Target, a RelE/StbE family addiction module toxin from the Rhizobium/Agrobacterium group: MKIIWTPLGSRDRDDVYDFIEAENPSAAITMDASVEKQLLHLALHPKLGRPGRVAGTRELVIHPRYMIIYDIEADHIRILRLLHTARQWPPRKS

Starting binder, an 85-residue helical minibinder: DERRELQEIRFEAAYRAFYRLIRRLYLGEISEEEYRERLRAIREAYAGVDWPAFLDEIEAAPYDPDDPEFDREFRALLREALRSA

In silico complex, binder last:
């Protein structure tokens, strides 16, 4: 199944990379490569993540500190967000 | 079908990694020594990518109309980075 990143999800990925890179460039590369490996699994198994807190979404923990929020369309998967697992989701003000 | 979808995921991930690295070098944000270290790390982290096919897709894509000068440099450095010994 195809994987499509939304603009916001793509920005989240870049922000996580930049955050890690500031302290450890090699760790940033490794983290981003692990995202790619998890997307390969997700493409083969679209329901790999659990039903999400927001209706119509699913959540997959890709790293102890990070998860993706995604949904499944008819012919593709949309990556909506890449968030730190400690971050409040959904946002407090509904 | 699945093979092409998996290749697209791998190629997009590798593209993002190289684009980010080469952009930082082009803007003077990292040294050439830092560039070489990170380049090696990317090559190792994405070792499963079919590099000849990846490069072929990049070369076949239209140049970025918003920044063709950087796009030329990006492709030149990418060709150099992926050259087989």
């Amino acid at each position: 199944m195809k994987i499509i990143w939304t603009p916001l999800g793509s920005r989240d990925r870049d922000d996580v990379y930049d955050f890690i890179e500031a302290e450890n460039p090699s760790a940033a590369i490794t983290m981003d490569a692990s995202v790619e490996k998890q997307l390969l699994h997700l493409a083969l198994h679209p329901k790999l993540g659990r039903p999400g807190r927001v209706a119509g979404t699913r959540e997959l923990v890709i790293h102890p500190r990070y998860m993706i929020i995604y949904d499944i369309e008819a012919d593709h998967i949309r990556i909506l967000r890449l968030l730190h697992t400690a971050r409040q989701w959904p946002p407090r003000k509904s | 079908d699945e093979r092409r979808e998996l290749q697209e995921i791998r190629f997009e991930a590798a593209y993002r990694a190289f684009y980010r690295l080469i952009r930082r070098l082009y803007l003077g944000e990292i040294s050439e020594e830092e560039y070489r270290e990170r380049l090696r790390a990317i090559r190792e982290a994405y070792a499963g990518v079919d590099w000849p096919a990846f490069l072929d897709e990049i070369e076949a894509a239209p140049y970025d109309p918003d920044d063709p000068e950087f796009d030329r440099e990006f492709r030149a450095l990418l060709r150099e980075a992926l050259r087989s010994a």

The site was mostly helical. It ran from the target's N-terminal Met1, Lys2 and Ile3, across a hydrophobic patch at Leu39, Leu40 and Leu44, to a polar stretch from Arg13 to Glu21, with Pro25 and Ile29 alongside. The binder faced it with helices 1 and 2. All structures and effects on binding described here were computed, and none was measured.

The first variant was I9E, in the binder's helix 1, where Ile9 rested against the target's Ile3, Leu39 and Leu40. I9E was likely a setback, going by the prediction. The variant could not be placed reliably on the target, probably because a carboxylate is costly to bury among aliphatic side chains. The starting sequence remained the working design.

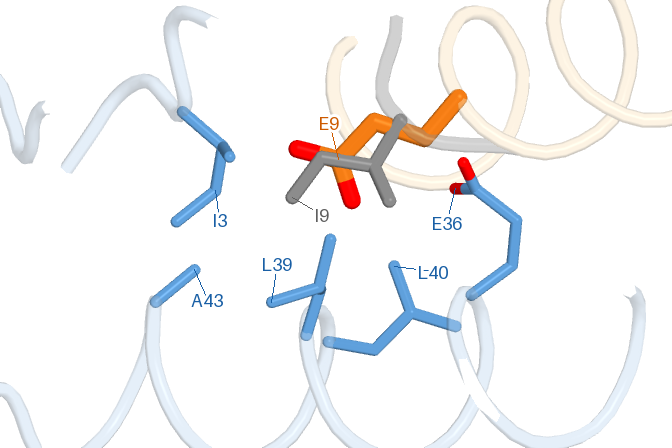
I9E beside the target's Ile3, Leu39 and Leu40, with the old side chain in gray, the new one in orange and target residues in blue. Only one of the repeated predictions is pictured each time, with dashes for its possible hydrogen bonds; the discussion ignores those that don't recur across predictions.

R20Q changed a helix 1 arginine that formed salt bridges with the target's Asp14 and Asp18 and lay against Tyr17. The takeaway was that predicted binding deteriorated, and the substitution was dropped. No dependable pose emerged. Glutamine can hydrogen bond, but it is shorter and neutral, and this acidic patch seemed to need the positive charge.

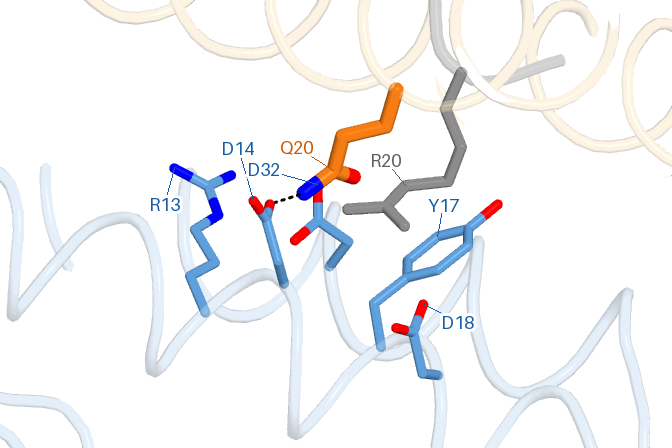
R20Q near the target's Asp14, Tyr17 and Asp18.

E69D shortened a glutamate in binder helix 4 that had no consistent contact with the target. The thing to know about E69D is that it left the modelled interaction essentially alone. Aspartate stayed out of the interface too, as one would expect of a conservative swap so far away, and the working design kept Glu69.

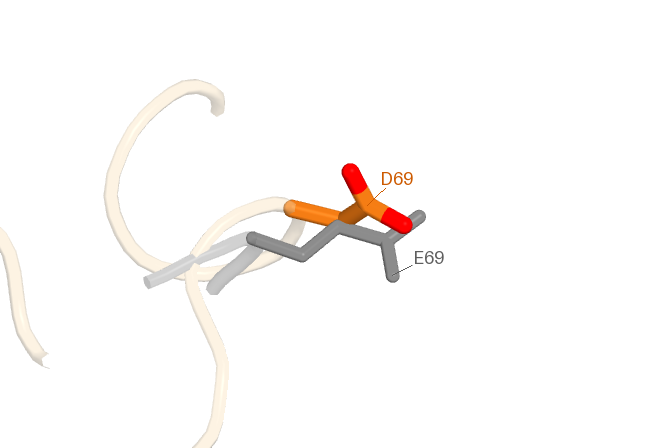
E69D, with no target residue near enough to be drawn.

R3E+A13G made two changes in helix 1, where Arg3 had no lasting target contact and Ala13 sat against the target's Glu36. The pair likely favored complex formation in the model, and it became the working design. Glu3 also stayed clear of the target, while Gly13 only grazed Arg13, Asp32 and Glu36. Binder Arg10 picked up a contact with Glu36, and binder Ala41 lost one with Ile29. Removing a methyl group may have let the helix settle differently, or the charge reversal may have helped at a distance. Neither substitution was tested alone.

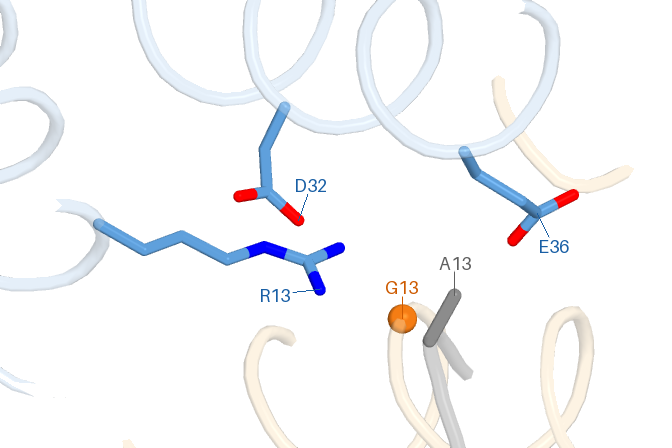
A13G facing the target's Arg13, Asp32 and Glu36.

R10N replaced that helix 1 arginine, which now lay along the target's Glu36 and Leu40. When R10N was introduced, the predicted complex was much weaker, so Arg10 stayed. The binder no longer had a well-defined position. Arginine's long aliphatic stem can cover a leucine while its charged tip stays near an acid, and asparagine presumably did neither.

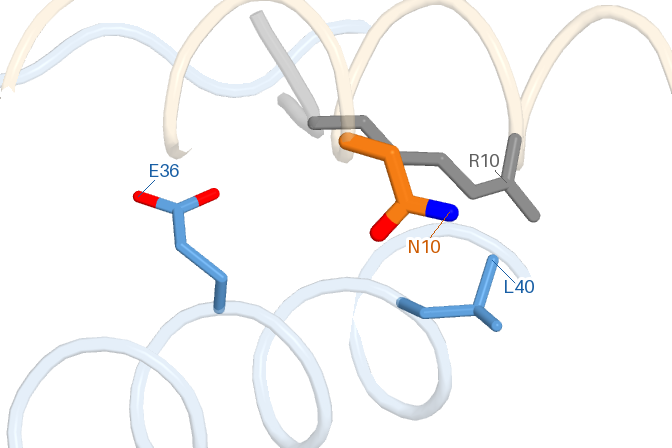
R10N next to the target's Glu36 and Leu40.

E5D shortened a glutamate near the start of helix 1 that touched the target's Met1 and Lys2 and hydrogen bonded to their backbone. This variant classed as affinity-enhancing in the prediction and was carried forward. Asp5 kept the same contacts, and binder Glu8 gained a salt bridge to Lys2. The shorter side chain may have held the target's N-terminus in a position that suited both acids.

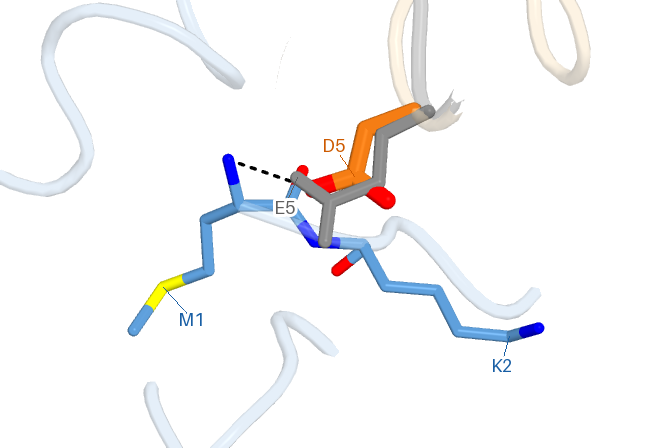
E5D against the target's Met1 and Lys2.

E8R reversed the charge of the helix 1 glutamate that had just paired with the target's Lys2. Computationally, E8R was likely a wash, and it was not kept. Arg8 made no stable contact, so the salt bridge disappeared at no evident cost. That suggests the bridge was dispensable, and probably not the main reason E5D had helped.

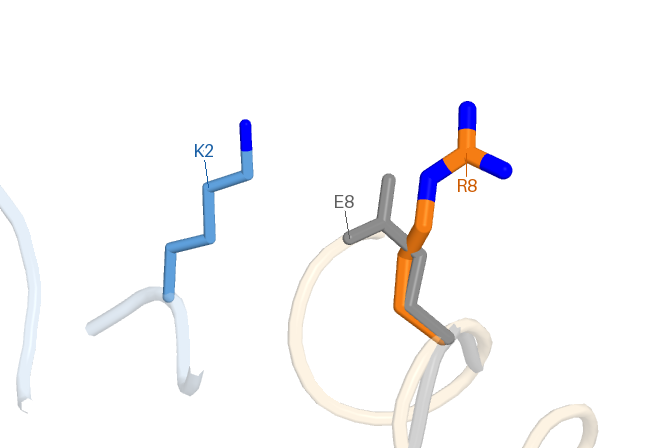
E8R near the target's Lys2.

I9H+R20V changed two helix 1 residues: Ile9, against the target's Ile3, Leu39 and Leu40, and Arg20, then paired with Asp14 and resting on Tyr17. The upshot was that predicted binding deteriorated sharply, and the pair was discarded. The model found no convincing arrangement. A polar ring in the hydrophobic patch and a lost charge at the acidic one were both plausible causes, but their shares could not be separated.

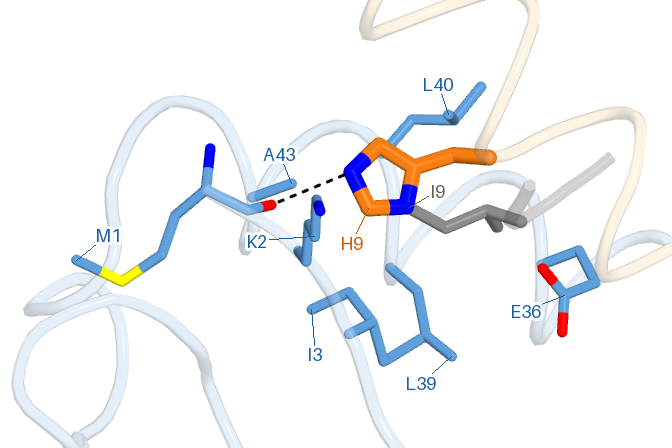
I9H among the target's Ile3, Leu39 and Leu40.

D5R put arginine in place of the binder aspartate that hydrogen bonded to the backbone of the target's Met1 and Lys2. The thing to know here is that it greatly weakened the predicted interaction, so Asp5 was retained. Arg5 merely brushed Met1, and the bridge from binder Glu8 to Lys2 went too. Arginine cannot accept hydrogen bonds from backbone amides as a carboxylate does, and the positive N-terminus and Lys2 probably repelled it.

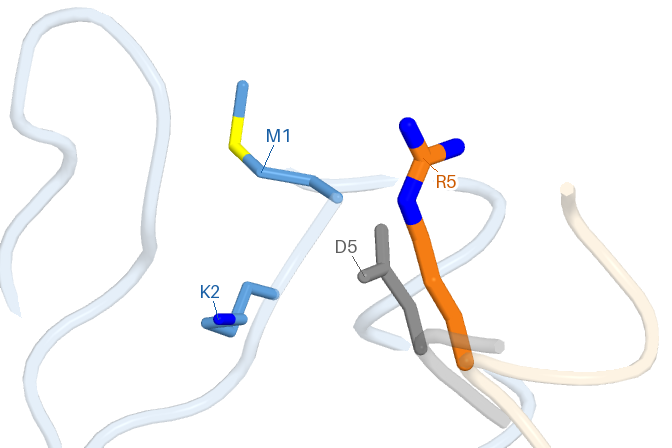
D5R beside the target's Met1 and Lys2.

I9W placed the largest aromatic side chain where binder Ile9 met the target's Ile3, Leu39 and Leu40. I9W likely disfavored complex formation, by a wide computed margin, and was rejected. No trustworthy pose was found. Tryptophan is hydrophobic but probably too bulky here. Together with I9E, this suggested that the position needed a side chain both nonpolar and compact.

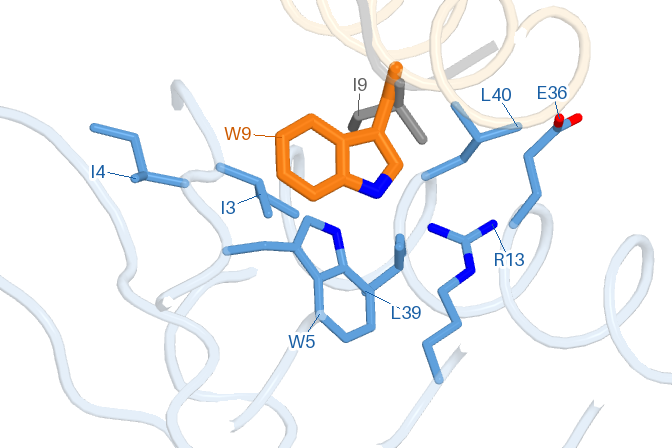
I9W laid onto the earlier design's pose, near the target's Ile3, Trp5, Leu39 and Leu40.

D5K+R38A changed binder Asp5, at the target's Met1 and Lys2, along with helix 2's Arg38, which formed a salt bridge with Glu21 and touched Pro25. With both introduced, the modelled complex was much weaker, and neither was kept. The docking became uncertain. Lys5 could have repeated the charge problem suspected for Arg5, while alanine offered little to cover Pro25, but the variant could not show what each had cost.

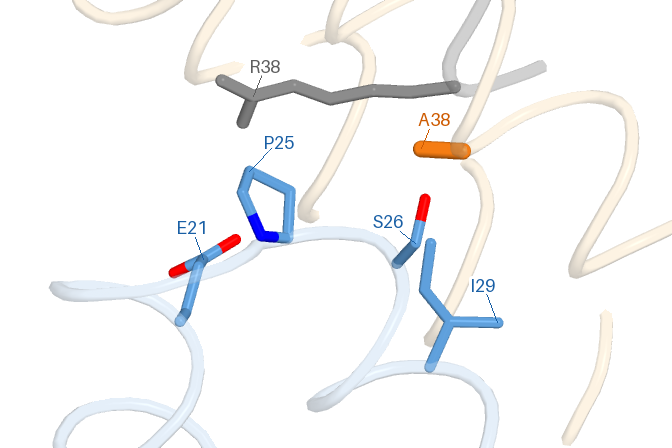
R38A facing the target's Glu21, Pro25, Ser26 and Ile29.

D5E+I42V restored glutamate in place of binder Asp5, at the target's N-terminus, and trimmed helix 2's Ile42, which lay on Ile29. The predicted classification was strongly affinity-reducing, and the working design stood. Glu5 hydrogen bonded to the backbone of Met1 but not Lys2, the Glu8 bridge was lost, and Val42 still touched Ile29. Undoing E5D probably explained part of the drop. Thinner packing by valine may have added to it, though I42V was never tried alone.

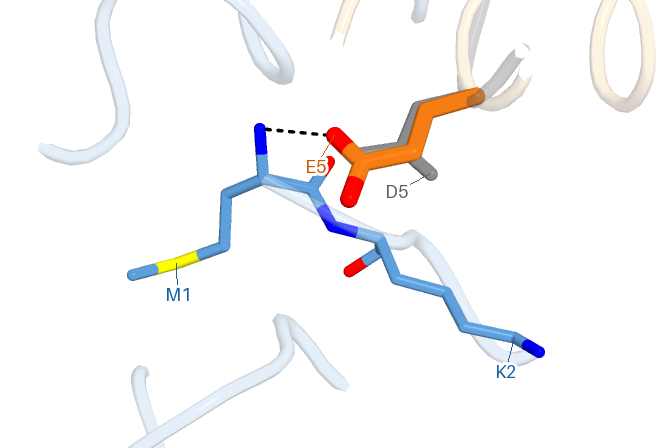
D5E against the target's Met1 and Lys2.

A45M enlarged a helix 2 alanine that only just reached the target's Ile29 and Ala33. A45M was likely a step backward in predicted binding and was left out. Met45 did pack against Ile29, Thr30 and Ala33, so the contacts alone did not explain the loss. A long side chain may have been awkward to fit where the helices were already close.

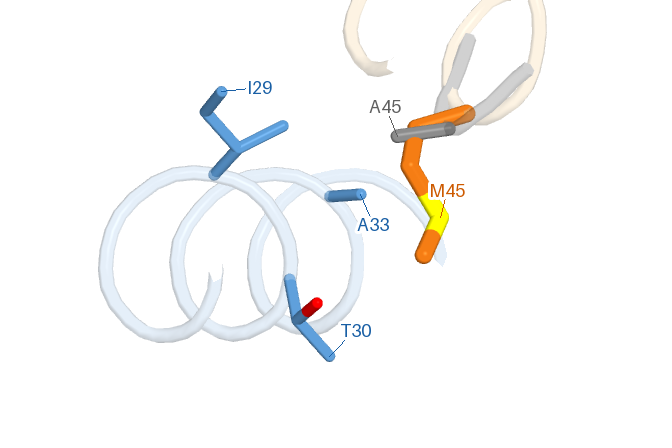
A45M near the target's Ile29, Thr30 and Ala33.

R20L put a hydrophobic residue in place of binder Arg20, which paired with the target's Asp14 and lay against Tyr17. The takeaway was a large fall in predicted binding, and Arg20 stayed. Leu20 still packed on Tyr17 and binder Arg16 gained a hydrogen bond to the backbone of Ser10, but the position 20 salt bridge was gone. As with glutamine, the missing charge was the likely problem, and covering the tyrosine was evidently not enough.

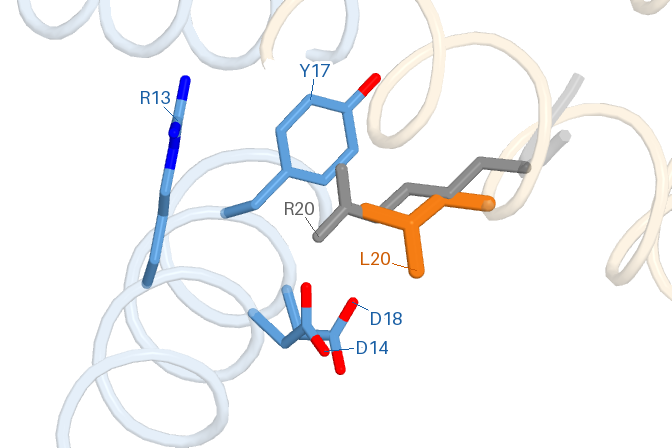
R20L near the target's Asp14, Tyr17 and Asp18.

R38M replaced the helix 2 arginine that bridged to the target's Glu21 and touched Pro25. The thing to know about R38M is that it left the predicted interaction about where it was, so it was not adopted. Met38 gave up the salt bridge and spread over Pro25, Ser26 and Ile29. The added packing seemed to compensate for the lost ion pair.

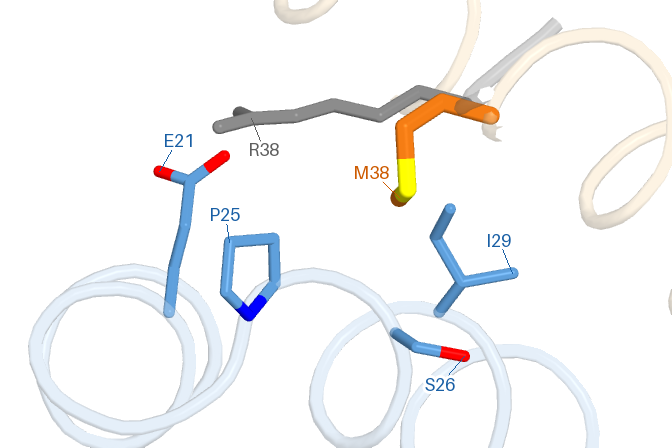
R38M beside the target's Glu21, Pro25, Ser26 and Ile29.

R16Y changed a helix 1 arginine that hydrogen bonded to the target's Ser10 and paired with Asp14, while pressing against the like-charged Arg13. R16Y likely favored complex formation, with a large computed gain, and it became the working design. Tyr16 packed against Arg13, Tyr17 and Asp32 and hydrogen bonded to Asp14. New salt bridges joined binder Glu12 to Arg13 and binder Arg20 to Glu21. Meanwhile, binder Asp5 lost its hydrogen bond to the Lys2 backbone, Arg10 its contact with Glu36, and Tyr46 its hydrogen bond to Asp32. Tyrosine probably succeeded by removing the repulsion and filling the space with a ring, while still offering Asp14 a donor.

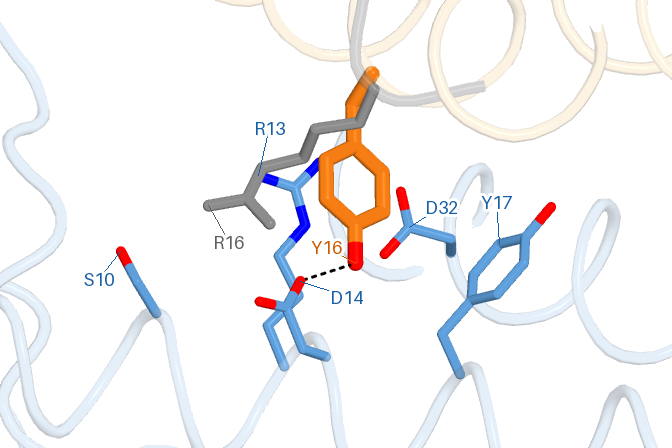
R16Y among the target's Arg13, Asp14, Tyr17 and Asp32.

R38L returned to binder Arg38, still paired with the target's Glu21 and touching Pro25. When R38L was introduced, the predicted complex was tighter, and the substitution was kept. Leu38 covered Pro25, Ser26 and Ile29, while binder Arg24 lost a salt bridge to Asp18 and binder Ala41 lost a contact with Ile29. Methionine had reached the same residues without a gain, so leucine's less flexible shape may have fitted better. However, only leucine was tested with Tyr16 present, and that could also have mattered.

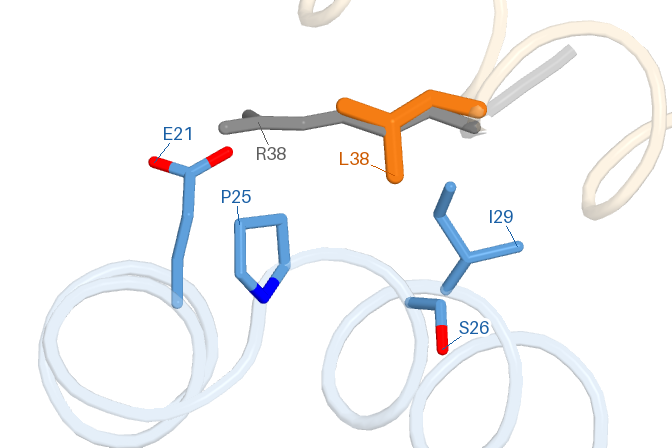
R38L beside the target's Glu21, Pro25, Ser26 and Ile29.

The best design overall combined R3E+E5D+A13G+R16Y+R38L. It had a confidently modelled interface and was predicted to bind much better than the start.

Final sequence: DEERDLQEIRFEGAYYAFYRLIRRLYLGEISEEEYRELLRAIREAYAGVDWPAFLDEIEAAPYDPDDPEFDREFRALLREALRSA

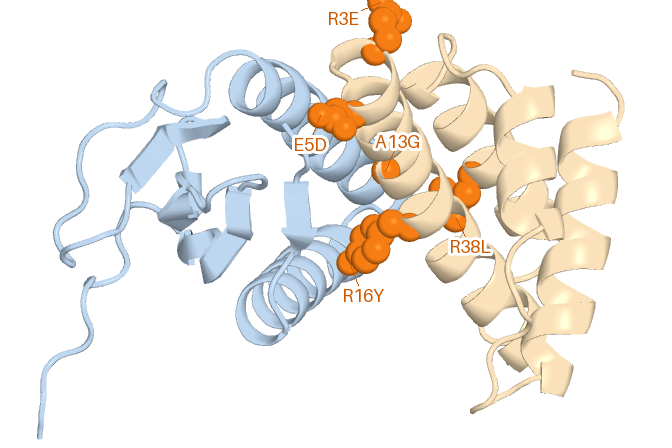
The final complex, with the target in pale blue, the binder in pale orange and the side chains that differ from the start as orange spheres.

For this target, the predictions favor a binder whose helix 1 carries most of the interface and changes chemistry along its length. They favor a short acid at position 5 for the target's N-terminus, a compact aliphatic residue such as Ile9 for Ile3, Leu39 and Leu40, and a long side chain such as Arg10 over Leu40. Further along, they favor Tyr16 between the target's Arg13 and Tyr17, and a positive Arg20 facing Asp14, Asp18 and Glu21. On helix 2, they favor Leu38 over Pro25 and Ile29, and a small residue at 45. Keeping Ile42 is the cautious choice, and Glu3 and Gly13 are supported only as a pair.

They argue against a positive charge at 5, charge or bulk at 9, asparagine at 10, arginine at 16 beside the target's Arg13, and a neutral residue at 20. Salt bridges are best judged one by one, since the one from position 20 appeared important while those from 8 and 38 could be given up.